A tryptophan on a helix is the most distinctive residue of this site on a DUF4878 domain-containing protein from Myxococcia. A histidine and several charged side chains share its helical surface, and the neighbouring strands present tyrosines, threonines and further charges.

Target sequence: MTKLSRRLGFRSLRAALVLAVASCTFGCASGEIRLGDPFDRKLTLSEAQHRYTVLVRWSQFQKAKSFVAKDDRSAYLMQMKALEDARFTDYESEPIELDEKKEKATIHVTYTLYTPSVPYEVEVTEIQEWTRDGLGNNWHVHSTFDGLPQLAAN

Starting minibinder, 69 residues: SIIEEIIKILKKKIEYYESLNDFVFYYQLYFGNGENQEFLSELRKFILKIISRISRIIFILEMYLKRQQ

All structures and binding changes described here were computed, and none was measured in the laboratory.

In the starting model, the binder's first helix laid Ile14 and Glu18 against the target's Trp58, while Asp22, Phe25, Tyr26, Leu29 and Tyr30 covered the target helix from Leu43 to His50. The second helix lay mainly along the strands. Each mutant was made from the best design so far, the incumbent, and compared with it.

Methionine in place of Phe25 had as its predicted consequence a large loss in complex formation. The ring had rested against the target's Ser46, Glu47 and His50, and the mutant could not be placed reliably. A flexible thioether was probably a poor substitute for a broad aromatic face.

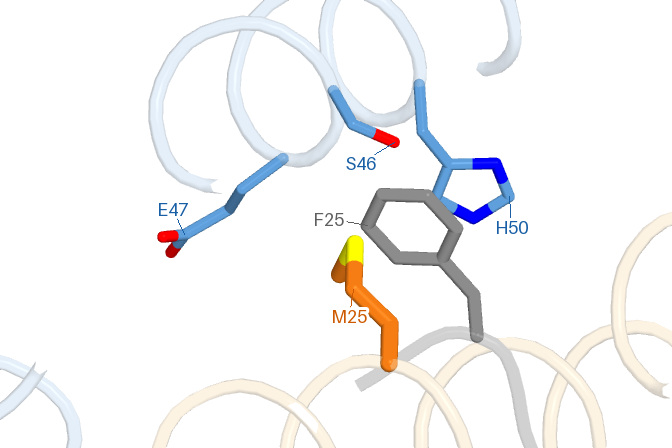
Methionine (orange) in place of Phe25 (gray), with target residues Ser46, Glu47 and His50 (blue). These views use one predicted model apiece and draw its polar contacts as dashes; a bond that most other predictions lack is treated as absent in the text.

With tryptophan in place of Phe59, the binder was predicted to grip the target less well. Either ring reached from the second helix to the target's Tyr114 and Pro119, but the binder shifted with the larger one, suggesting that the indole did not fit this arrangement easily.

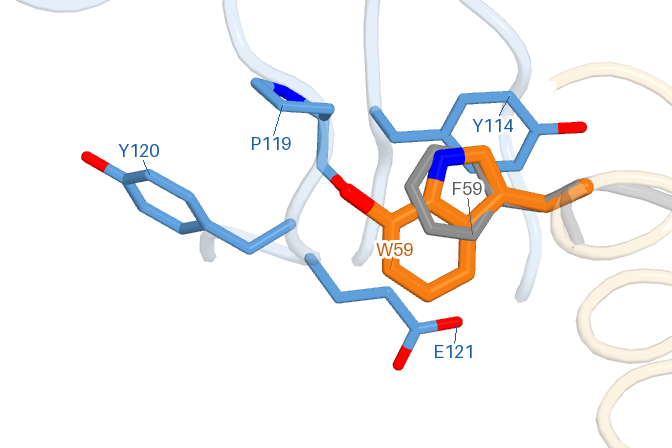
Tryptophan in place of Phe59, with the target's Tyr114, Pro119, Tyr120 and Glu121.

For phenylalanine in place of Tyr27 together with glutamine in place of Ser52, computed affinity was severely compromised. Neither residue at 27 kept a stable contact with the target. Gln52 met the target's Asp90 as serine had, but the binder moved. Crowding at 52 was plausible, although the mutations were not separated.

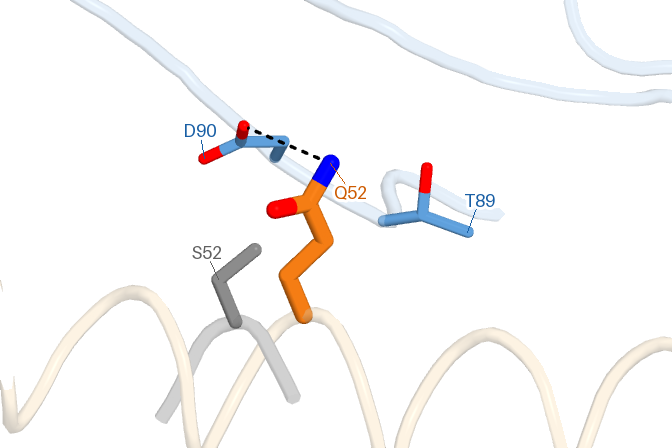
Glutamine in place of Ser52, with the target's Thr89 and Asp90.

Introducing isoleucine in place of Tyr30 brought a steep decline in predicted binding. The tyrosine had leaned on the target's Leu43 and hydrogen-bonded to its Glu47. Isoleucine has less reach and no hydroxyl, which may explain why no dependable binding mode emerged.

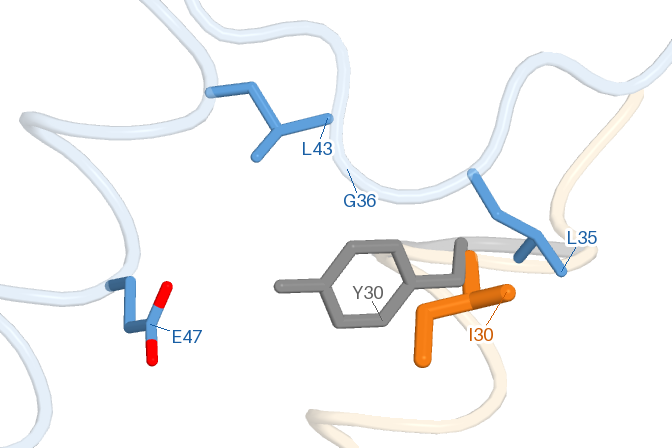
Isoleucine in place of Tyr30, overlaid on the earlier pose, with the target's Leu35, Gly36, Leu43 and Glu47.

The binder was altered by glutamate in place of Asp22, and its modelled grip tightened. This first-helix residue kept its hydrogen bond to the target's His50 and now also lay against that histidine. The extra methylene apparently added packing without sacrificing the carboxylate, and the mutant became the incumbent.

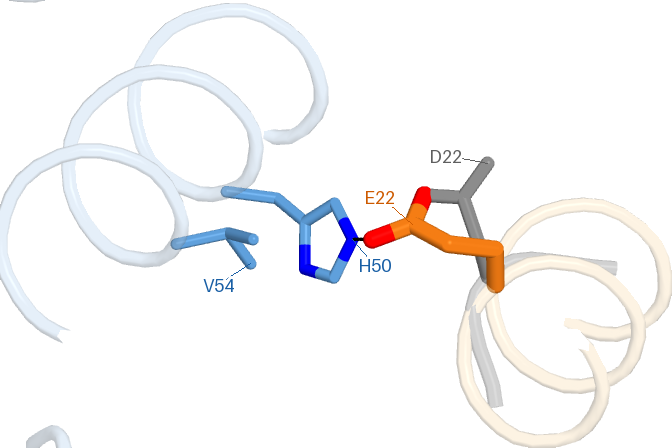
Glutamate in place of Asp22, with the target's His50 and Val54.

Leucine in place of Ile14, combined with phenylalanine in place of Tyr30, led to a large predicted loss of binding. Leu14 still touched the target's Trp58, but Phe30 gave up the contact with its Leu43. The binder shifted, and its Arg56 left the target's Thr89. The earlier isoleucine result cast suspicion on position 30 without clearing position 14.

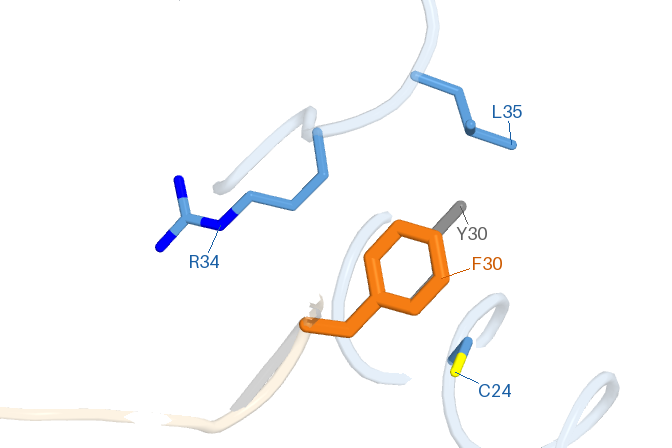
Phenylalanine in place of Tyr30, with the target's Cys24, Arg34 and Leu35.

With glutamate in place of Arg56, the binder was expected to hold the target far more weakly. Contact with the target's Thr89 survived, but a salt bridge from the second helix to its Glu121 gave way to two neighbouring negative charges, a likely source of repulsion.

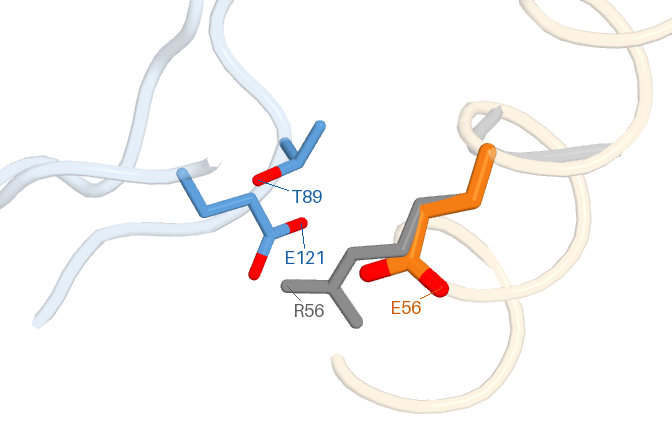
Glutamate in place of Arg56, with the target's Thr89 and Glu121.

For phenylalanine in place of Leu48, predicted affinity was badly compromised. The ring still met the target's Tyr91, but the binder was displaced: Phe25 left the target's Glu47, Ser52 left its Asp90, and Ser55 lost a hydrogen bond to its Arg57. Rigid bulk on the second helix seemed to disturb both helices.

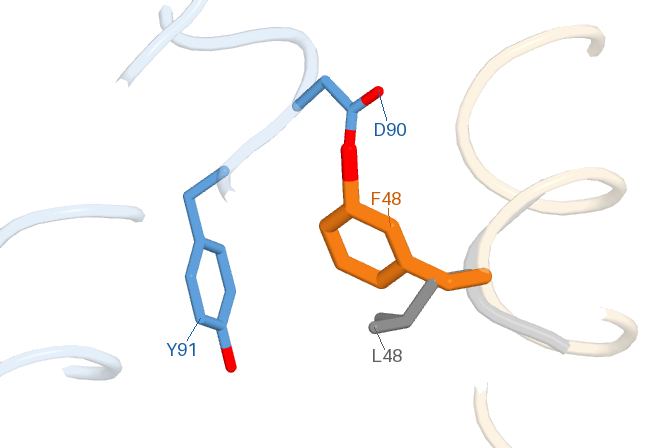
Phenylalanine in place of Leu48, with the target's Asp90 and Tyr91.

Introducing alanine in place of Ser52 and tryptophan in place of Phe59 brought a large improvement in predicted binding. Ala52 gave up a hydrogen bond to the backbone of the target's Thr89 but stayed against its Asp90, which gained a salt bridge to the binder's Lys49. Trp59 kept the target's Tyr114 and exchanged its Pro119 for Arg87 and Thr115. Tryptophan alone had been unfavourable in the starting design, so its effect may have depended on its surroundings. Both mutations were carried forward.

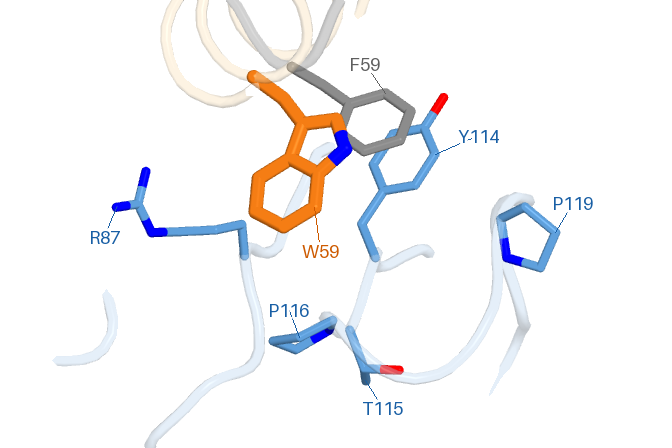
Tryptophan in place of Phe59, with the target's Arg87, Tyr114, Thr115, Pro116 and Pro119.

The binder was altered by glutamine in place of Leu48, and its computed grip stayed about the same. Glutamine remained against the target's Tyr91 and hydrogen-bonded to its backbone, while the binder's Ile47 and Trp59 reached the target's Leu17 and Pro116, respectively. The cost of desolvating an amide may have offset these additions. The incumbent kept its leucine.

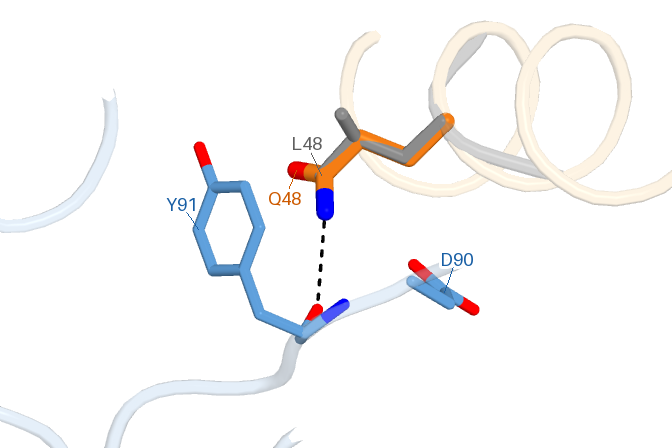
Glutamine in place of Leu48, with the target's Asp90 and Tyr91.

Tyrosine in place of Ile14, paired with lysine in place of Leu48, resulted in a large predicted loss in complex formation. Tyr14 added a hydrogen bond to the target's Arg57, and Lys48 traded packing on the target's Tyr91 for a bond to its backbone and a salt bridge to the adjacent Glu92. However, the binder shifted, drawing Phe25 and Tyr26 off the target's Glu47. The new polar contacts apparently could not compensate, and neither mutation could be blamed alone.

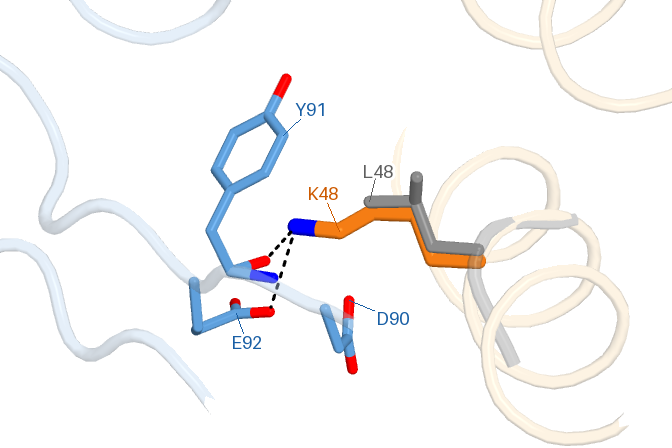
Lysine in place of Leu48, with the target's Asp90, Tyr91 and Glu92.

With valine in place of Ser55, the binder was predicted to grip the target better. Serine had hydrogen-bonded to the target's Arg57 and touched its Thr89. Valine lost that bond but nestled among the target's Trp58, Arg87 and Thr89, where helix meets strand, and the binder's Ala52 and Trp59 extended their own contacts. Nonpolar filling seemed worth more here than the hydroxyl, and this mutant became the incumbent.

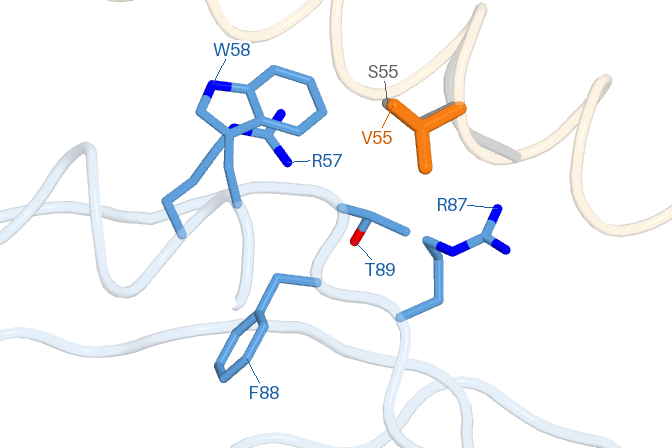
Valine in place of Ser55, with the target's Arg57, Trp58, Arg87, Phe88 and Thr89.

For serine in place of Ala52, a reversion, modelled affinity was compromised. Serine hydrogen-bonded to the target's Asp90 and Thr89 backbone, but the binder's Lys49 lost its salt bridge, and its Arg56 and Trp59 left the target's Tyr114 and Thr115, respectively. The hydroxyl may have competed with the lysine for Asp90. This comparison isolated a benefit of alanine, at least in this background.

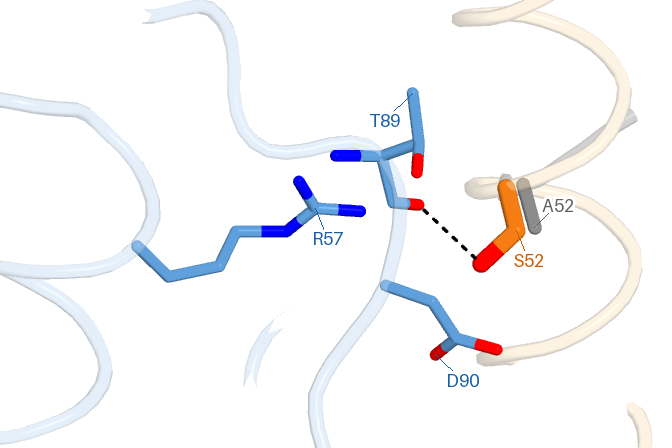
Serine in place of Ala52, with the target's Arg57, Thr89 and Asp90.

Proline in place of Leu48 with phenylalanine in place of Ala52 produced a large loss in predicted binding. The original residues had covered the target strand from Thr89 to Tyr91, and the mutant had no trustworthy placement. Proline could have distorted the helix, phenylalanine could have crowded the strand, or both.

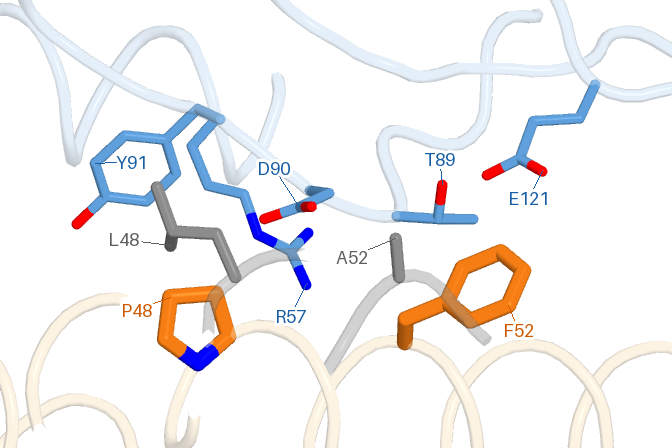
Proline in place of Leu48 and phenylalanine in place of Ala52, with the target's Arg57, Thr89, Asp90, Tyr91 and Glu121.

With arginine in place of Glu62, the binder's expected hold on the target was far weaker. A salt bridge to the target's Arg87 became a meeting of positive charges. Probably in response, the binder moved, and its Arg56 lost contact with the target's Thr89 and Tyr114.

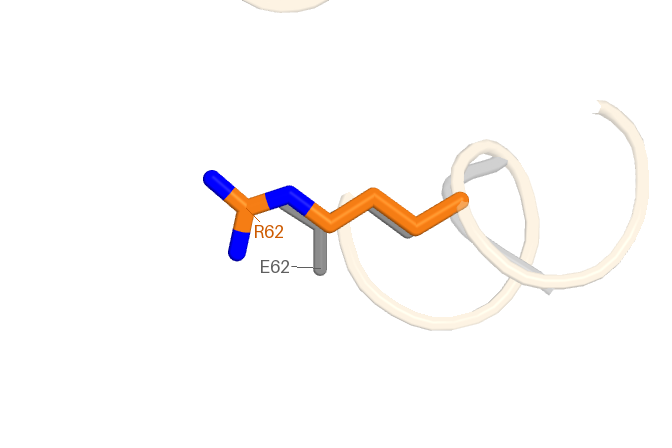
Arginine in place of Glu62, with no target residue near enough to be drawn.

For phenylalanine in place of Ala52 alone, predicted affinity was severely compromised. Where a methyl group had fitted against the target's Thr89 and Asp90, the ring left the complex without a reliable model, even with no proline present. Space beside this strand appeared to be scarce.

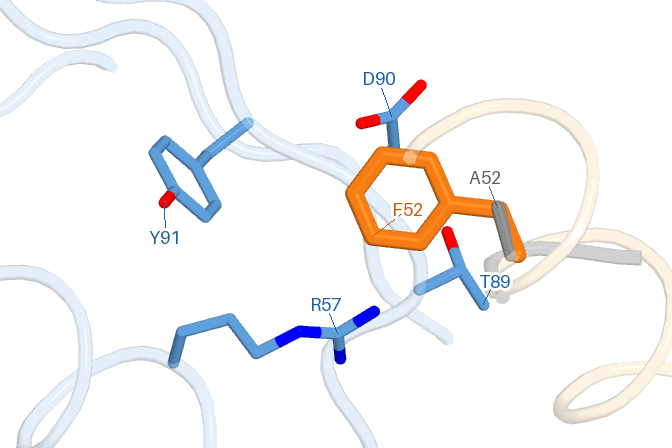
Phenylalanine in place of Ala52, overlaid on the earlier pose, with the target's Arg57, Thr89, Asp90 and Tyr91.

Introducing threonine in place of Phe25 brought a sharp decline in computed binding. The ring had spanned the target's Glu47 and His50, and without it the binder's position was again uncertain. A small polar residue served no better than methionine, which suggested a need for the aromatic shape.

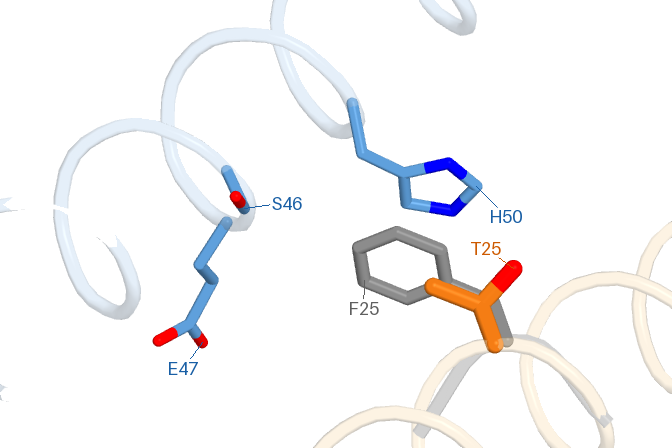
Threonine in place of Phe25, overlaid on the earlier pose, with the target's Ser46, Glu47 and His50.

The binder was altered by tryptophan in place of Tyr30 and phenylalanine in place of Leu48, and its predicted grip loosened greatly. Trp30 left the target's Leu43 and only grazed its Arg34, Leu35 and Gly36. Phe48 lay against the target's Asp90 and Tyr91, but the binder shifted and its Lys49 salt bridge broke. Phe48 had already been unfavourable alone, so the share due to Trp30 remained unknown.

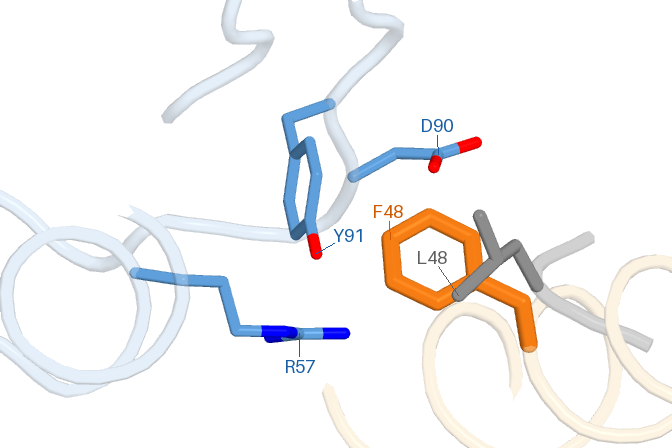
Phenylalanine in place of Leu48, with the target's Arg57, Asp90 and Tyr91.

The best design overall carried glutamate in place of Asp22, alanine in place of Ser52, valine in place of Ser55 and tryptophan in place of Phe59. Its interface was modelled with confidence, and it was predicted to bind far better than the starting design.

Final sequence: SIIEEIIKILKKKIEYYESLNEFVFYYQLYFGNGENQEFLSELRKFILKIIARIVRIIWILEMYLKRQQ

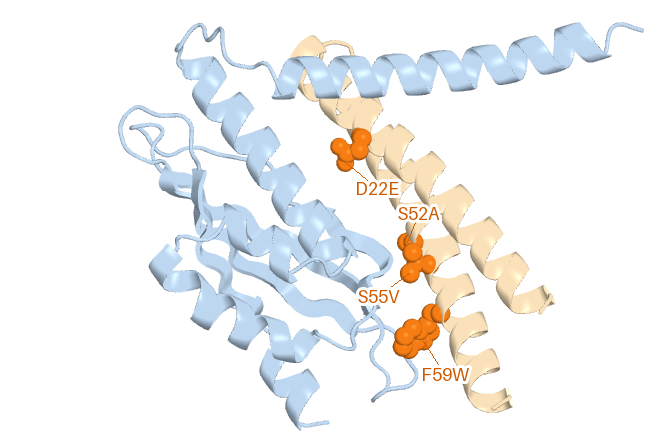
The final complex, with the target in pale blue, the binder in pale orange and the mutated side chains as orange spheres.

On the binder's first helix, the predictions favoured glutamate at 22 to reach the target's His50, phenylalanine at 25 across its Glu47 and His50, and tyrosine at 30 against its Leu43. On the second, they favoured close packing by modest side chains: leucine or glutamine at 48 on the target's Tyr91, alanine at 52 over its Thr89 and Asp90, and valine at 55 beside its Trp58. Tryptophan at 59, against the target's Tyr114, succeeded only when introduced with Ala52. Complementary charges completed the interface, with the binder's Arg56 facing the target's Glu121 and the binder's Glu62 facing the target's Arg87.

The predictions disfavoured reversing either charge, removing the ring at 25 or 30, and placing aromatic bulk at 48 or 52. Added hydrogen bonds did not by themselves improve predicted binding, which was better served by side chains that fitted the available space and left both helices seated.